# Nanobody replacements at the surface of SinR

The target was the HTH-type transcriptional regulator SinR from Rhodobacterales, possibly a single domain of it.

Target sequence: MKTTVKSPLRDILARNMRLLRAERGWSQEFLAAEAGVNRTYLSAVERSEQNISLDNIYKIAVALDVPAWTLLQEAKTT

Starting nanobody (VHH), numbered sequentially along the chain: QVQLQESGGGLVQPGGSLRLSCAASGTTVNMRGMGWYRQAPGKERELVASIGRRGNTYYAESVEGRFTISRDNVKNTLYLQMNSLKPEDTAMYYCRDYLSGSWGQGTQVTVSS

The predicted pose of the binder on its target:
């Protein structure tokens, strides 16, 4: 029986969001307000607990002023 | 290509004021996330203040209440008003445009008696 493979995209997004917030000094509440999403939802996204929609990824990317695809860009993996 | 040019630095006594400017070309400062950062000799670059697309602002605790970030859409310029300056504010100051990732070349601020 094969082990279920979890998508790495939730963790990649969460790490990128945390990094970009830290570079800007923004709390989760600040980013949530800029993106027009609920803070509790955004917290869950950063804990890799949400199957986030494409449209919510876009809202977050616009708020952070980055191209949306960069939020899913993985640093090198082994 | 986004280019950022800082100016307005200089030598000032403790308690004095300076206004830094960051003139942008190749982009607009309007409705754009940008920030001011500083680096003292022997230290890592640190965030001083940032402004989001909608105009919400953040300030590092060490400068809150003394510094104000703003932008002038007519002059296409980001500002940092620095009041009640302290010797620990001495650093090279840089502006950054978040979307392009570009940095300016920096302007020196020196606070000493």
């Amino acid at each position: 029986m094969k082990t279920t493979v979890k998508s790495p995209l939730r963790d990649i997004l969460a790490r990128n969001m945390r990094l970009l917030r830290a570079e800007r000094g923004w709390s989760q509440e600040f980013l949530a307000a800029e993106a027009g999403v609920n803070r509790t939802y955004l917290s869950a996204v950063e804990r890799s607990e949400q199957n986030i929609s494409l449209d919510n990824i876009y809202k977050i990317a616009v708020a952070l002023d980055v191209p949306a695809w960069t939020l899913l860009q993985e640093a090198k993996t082994t | 290509q986004v280019q950022l040019q800082e100016s307005g630095g200089g030598l000032v006594q403790p308690g004095g004021s300076l206004r830094l400017s960051c003139a942008a070309s190749g982009t607009t400062v309007n409705m754009r996330g940008m920030g001011w950062y500083r680096q003292a000799p022997g230290k890592e670059r640190e965030l001083v203040a940032s402004i989001g697309r909608r105009g919400n602002t953040y300030y590092a605790e060490s400068v809150e209440g003394r510094f104000t970030i703003s932008r002038d859409n007519v002059k296409n310029t980001l500002y940092l008003q620095m009041n009640s300056l302290k010797p620990e504010d001495t650093a090279m100051y840089y502006c950054r445009d978040y979307l392009s990732g570009s940095w300016g070349q920096g302007t020196q601020v020196t606070v000493s008696s």

All structures and binding outcomes described here were computed by structure prediction rather than measured.

## The binder's CDR1 and CDR2

Gly33Leu in the binder's CDR1 was likely to bind far more poorly than the running best, at this stage the starting design. The glycine backbone had formed a hydrogen bond with Asp65 of the target, but with leucine no reliable arrangement of the complex emerged. A backbone this close to the target may leave too little room for a large, branched side chain.

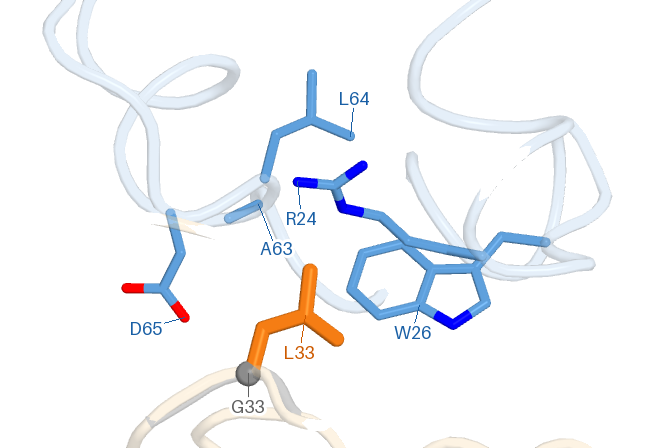
Gly33Leu laid onto the earlier pose near Trp26, Leu64 and Asp65, with the old side chain gray, the new one orange and target residues blue. Here and below, any dashes link polar atoms that lie close in one sampled model; only those that persist from model to model count as bonds in the text.

When it came to Ser50Leu in CDR2, predicted binding became much worse. The serine had been hydrogen-bonded to the target's Trp26 and to the backbone of its Arg24, whereas the leucine design could not be placed with confidence. Leucine adds bulk and lacks a hydroxyl, and either difference could have disrupted this polar site.

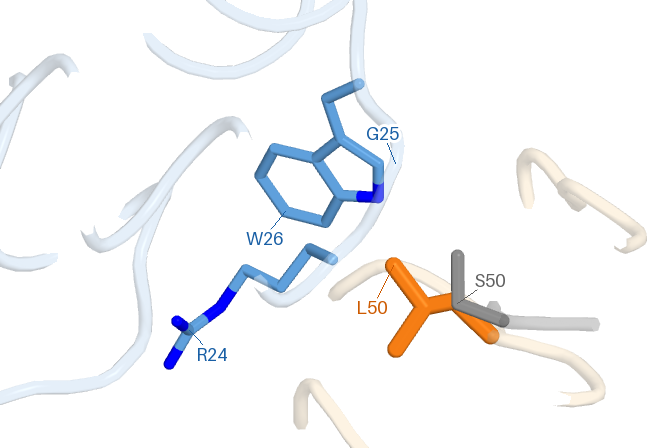
Ser50Leu beside the target's Arg24, Gly25 and Trp26.

## CDR3 against the target's helix and loop

Following Leu99Phe in CDR3, predicted binding was enhanced, and this design became the running best. Both residues formed a backbone-to-backbone hydrogen bond with the target's Asp65 and lay against Asp65 and Val66. The phenylalanine also reached Pro67, which suggested a benefit from covering more of this loop's nonpolar surface.

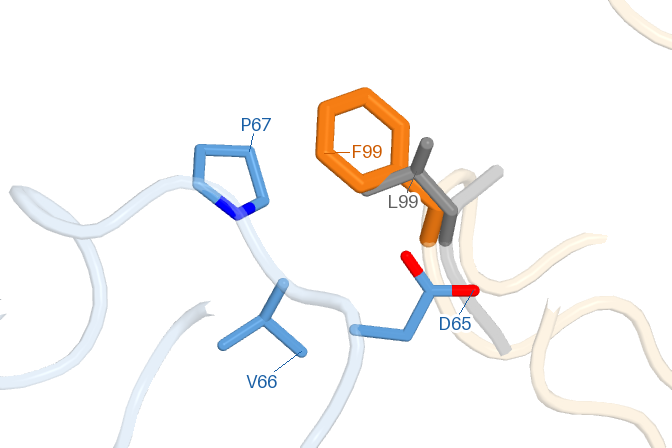
Leu99Phe with the target's Asp65, Val66 and Pro67.

Judged against the running best, the neighboring replacement Tyr98Ile was predicted to confer greatly diminished binding. The tyrosine had rested on Arg24, in a helix of the target, and the isoleucine design yielded no dependable pose. A flat aromatic ring can lie along an arginine side chain in a way that a shorter, β-branched residue probably could not reproduce.

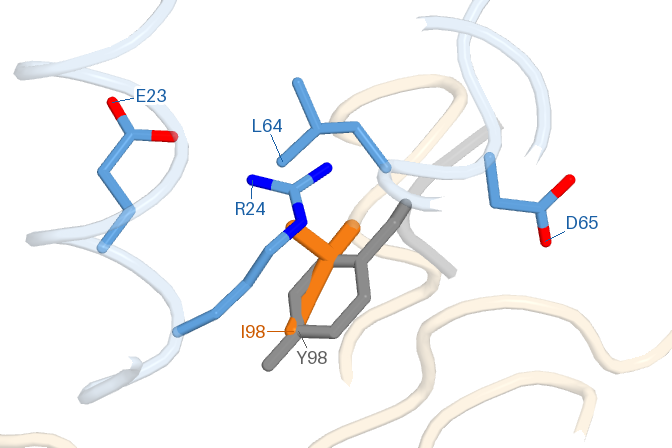
Tyr98Ile laid onto the earlier pose near the target's Glu23, Arg24, Leu64 and Asp65.

The modelled outcome of Tyr98Trp was a strong destabilization of the complex. Tryptophan kept the contact with the target's Arg24 and added one with Trp26, while the binder's Arg54 gained a salt bridge to Glu34. However, the binder's Ser50 lost its hydrogen bonds to Arg24 and Trp26, and its Arg53 lost a backbone hydrogen bond to Glu34. The larger ring appeared to fit this site less well, here unsettling CDR2.

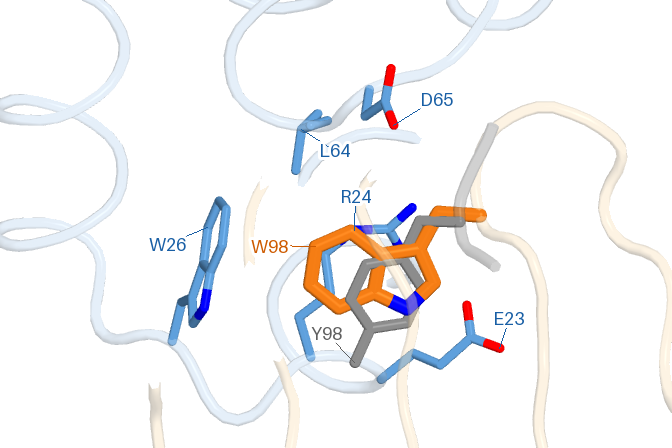
Tyr98Trp among the target's Glu23, Arg24, Trp26 and Asp65.

## Around the target's Asp65 and Glu34

For Arg32Ser in CDR1, the prediction was, in short, worse binding. Arginine and serine each only grazed the target's Asp65, so direct contacts did not explain the decline. The loss of a positive charge near that carboxylate was a possible cause.

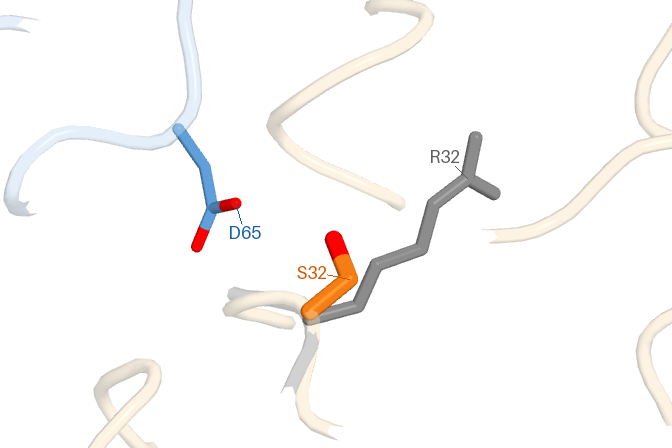
Arg32Ser near the target's Asp65.

Arg53His in the binder's CDR2 was likely a poorer design for binding than the running best. Histidine retained the backbone hydrogen bond to the target's Glu34 and the contact with Val62, and it newly touched Ala63. It gave up both the packing and the salt bridge that arginine had made with Asp65. Being shorter and mostly uncharged, it was probably a weak substitute as a partner for that aspartate.

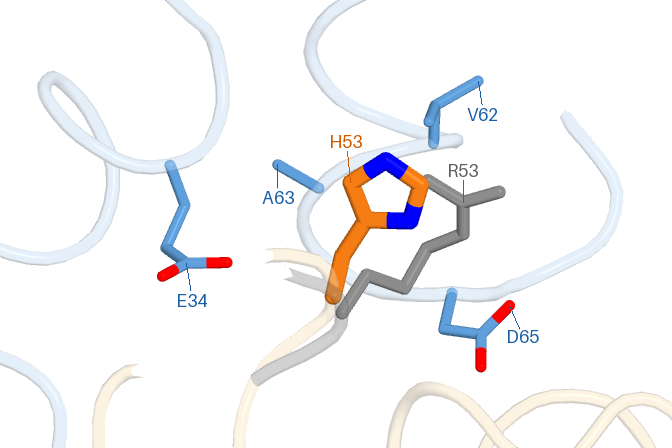
Arg53His with the target's Glu34, Val62, Ala63 and Asp65.

With Gly33Ala in CDR1, predicted binding got better, and the replacement was carried forward. Alanine preserved the backbone hydrogen bond to the target's Asp65 and added packing against Trp26 and Asp65. The gain came even though the binder's Asp97 now lay near the like charge of Asp65. Taken with the leucine result, this suggested a space large enough for a methyl group but not for much more.

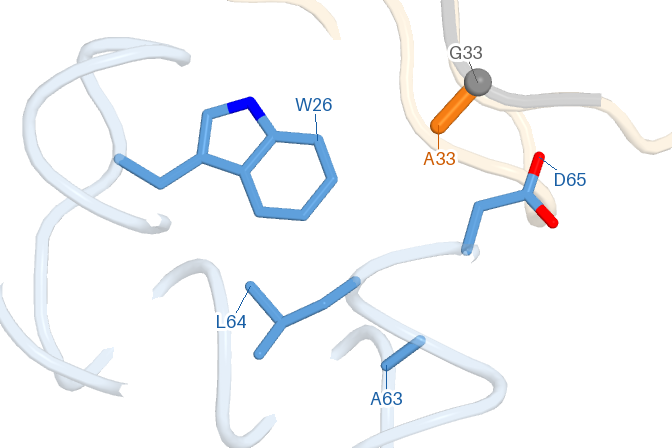
Gly33Ala near the target's Trp26, Ala63, Leu64 and Asp65.

Following Asn56Gly in CDR2, predicted binding was essentially unaltered, and the running best kept its asparagine. Glycine maintained the backbone hydrogen bond to the target's Glu34 but lost the side-chain hydrogen bond to it, along with the packing against Phe30 and Glu34. These side-chain interactions seemed to contribute little on balance.

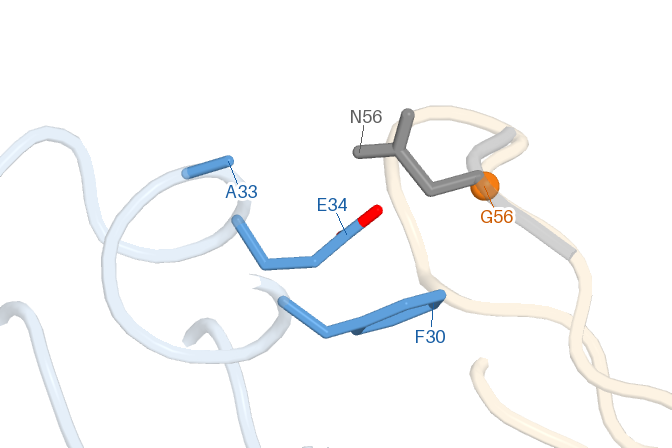
Asn56Gly beside the target's Phe30, Ala33 and Glu34.

## Nonpolar and charged surfaces of the target

Relative to the running best, the reversion Phe99Leu in CDR3 was predicted to confer no appreciable change in binding, and phenylalanine was retained. In this background, which now included the binder's Ala33, leucine matched the backbone hydrogen bond and reached the target's Pro67 as well as Asp65 and Val66. The earlier gain therefore seemed to reflect coverage of the loop more than any need for an aromatic ring.

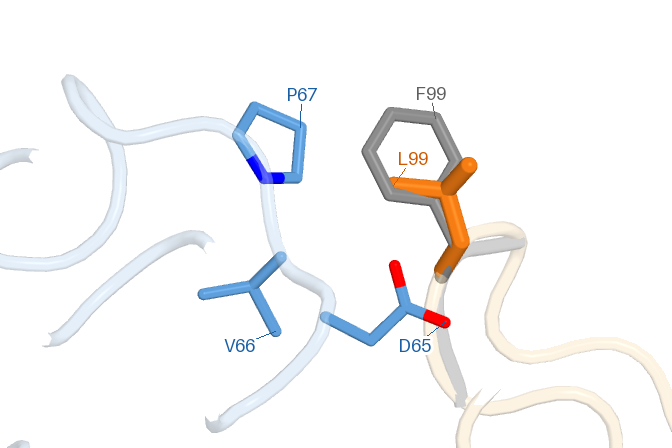
Phe99Leu against the target's Asp65, Val66 and Pro67.

The computed effect of Gly52Ala in CDR2 was to stabilize the complex, making this design the running best. Glycine had only brushed the target's Trp26, Phe30 and Glu34, whereas alanine nestled against them all. Elsewhere, the binder's Ala33 lost its contact with Trp26, and its Arg54 and Asn56 lost backbone-mediated hydrogen bonds with Glu34. Filling a hollow beside the aromatic rings apparently outweighed those losses.

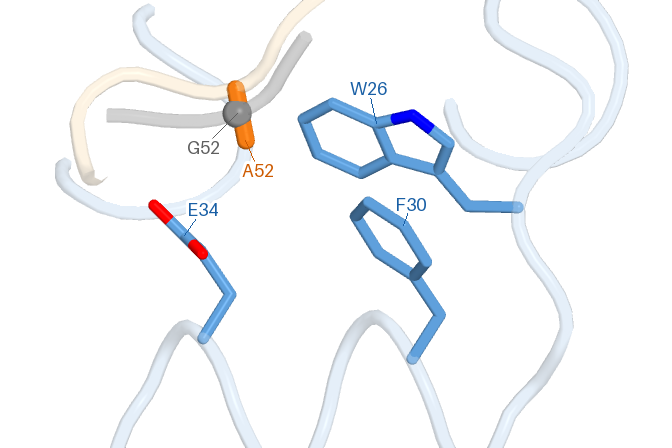
Gly52Ala with the target's Trp26, Phe30 and Glu34.

For Arg53Asp in CDR2, the short answer was likely much worse binding. Only the backbone hydrogen bond to the target's Glu34 survived, while the packing against Val62 and Asp65 and the salt bridge disappeared. Aspartate also brought a negative charge to an acidic region, which could explain why it fared worse than histidine had.

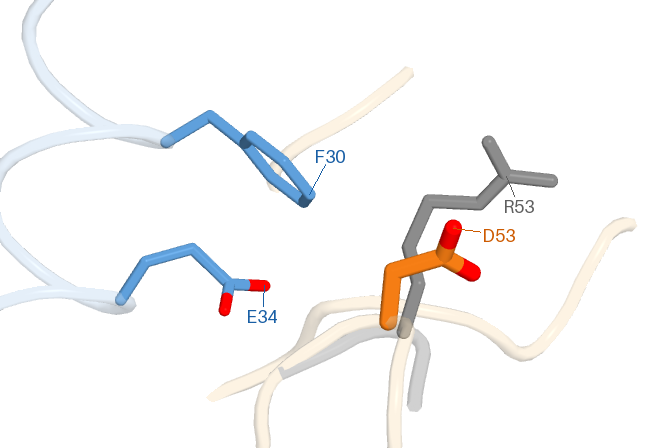
Arg53Asp near the target's Phe30 and Glu34, with the old binder laid onto the new pose.

## The binder's loops near the target's Glu23, Arg24 and Trp26

Arg96Gly in the binder's CDR3 was expected to bind far more poorly than the running best. The arginine had formed a salt bridge with the target's Glu23, and without it the position of the nanobody became uncertain. That charge pair may have anchored the loop, although the flexibility introduced by glycine could also have contributed.

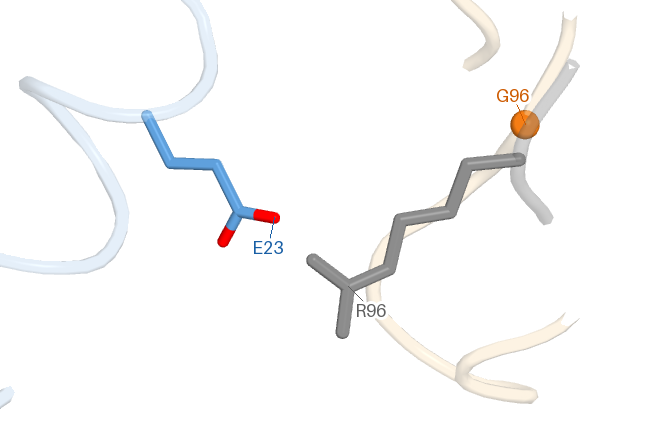
Arg96Gly opposite the target's Glu23.

As for Tyr98Trp, tried again now that the binder carried Ala33 and Ala52, predicted binding got worse. The decline was plain, though less severe than before. Tryptophan lay against the target's Glu23 as well as Arg24, so no lost contact accounted for the result. In both backgrounds the larger ring touched more of the target without benefit, which pointed to a mismatch of shape.

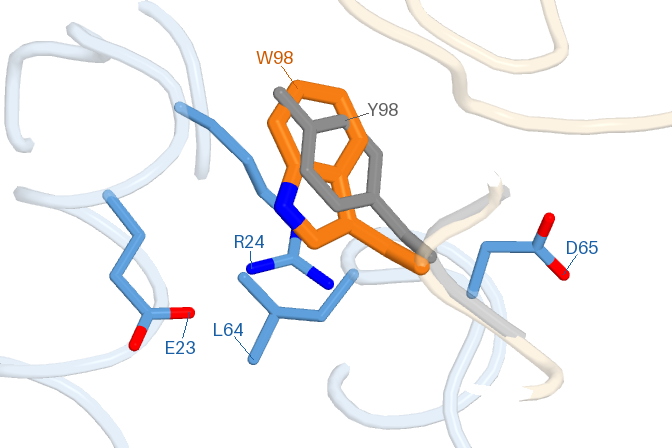
Tyr98Trp near the target's Glu23, Arg24, Leu64 and Asp65.

Following Tyr98Gln at the same CDR3 position, predicted binding was reduced. Glutamine still touched the target's Arg24, but the binder's Arg96 now sat close to that residue's like charge. The tyrosine ring may have both covered Arg24 better and helped to keep the arginines apart. None of the alternatives, whether aliphatic, polar or more bulky and aromatic, had equalled it.

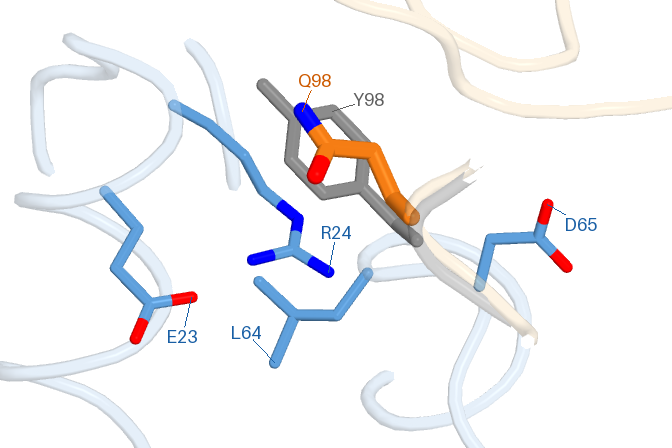
Tyr98Gln near the target's Glu23, Arg24, Leu64 and Asp65.

Compared with the running best, Ile51Val in CDR2 was predicted to confer about the same binding, and it was not adopted. Both residues made only glancing contact with the target's Trp26. A slightly shorter side chain presumably mattered little at a position so weakly engaged.

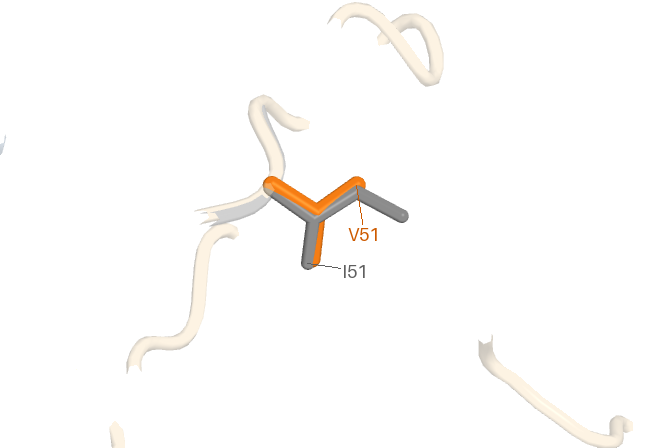
Ile51Val, with no target residue close enough to be drawn.

## The resulting interface

The best design overall combined Gly33Ala, Gly52Ala and Leu99Phe. It was predicted to bind far better than the starting nanobody, and its interface was modelled with confidence.

Final sequence: QVQLQESGGGLVQPGGSLRLSCAASGTTVNMRAMGWYRQAPGKERELVASIARRGNTYYAESVEGRFTISRDNVKNTLYLQMNSLKPEDTAMYYCRDYFSGSWGQGTQVTVSS

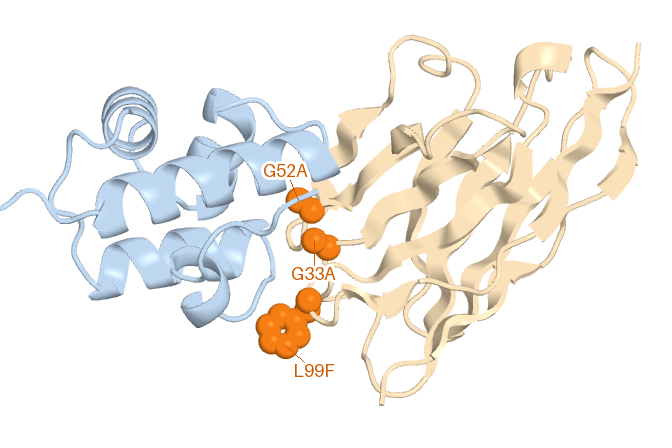
The final complex, with the target pale blue, the binder pale orange and the side chains that differ from the start shown as orange spheres.

The predictions favored positive charge opposite the target's acidic residues. The binder's Arg96 paired with Glu23, and its Arg53 with Asp65. Its Arg32, initially a marginal contact, also formed a salt bridge with Asp65 in the final model. Every replacement of these arginines weakened predicted binding.

Near the target's Trp26, small side chains were preferred. Alanine suited binder position 33, where the backbone bonded to Asp65, and position 52, where it met Trp26, Phe30 and Glu34. Serine at position 50 supplied hydrogen bonds to Trp26 and the Arg24 backbone. In CDR3, the predictions favored tyrosine at position 98 against the target's Arg24, and a hydrophobic residue at 99 that reached Val66 and Pro67, with leucine matching phenylalanine once Ala33 was present.

Binder positions 51 and 56 tolerated the smaller residues tried. The binder's Tyr37, Leu47, Arg54 and Tyr58 also touched the target, but they were never varied. On these predictions, a design should avoid leucine-sized bulk at 33 or 50, loss or reversal of the positive charges, and isoleucine, glutamine or tryptophan at 98.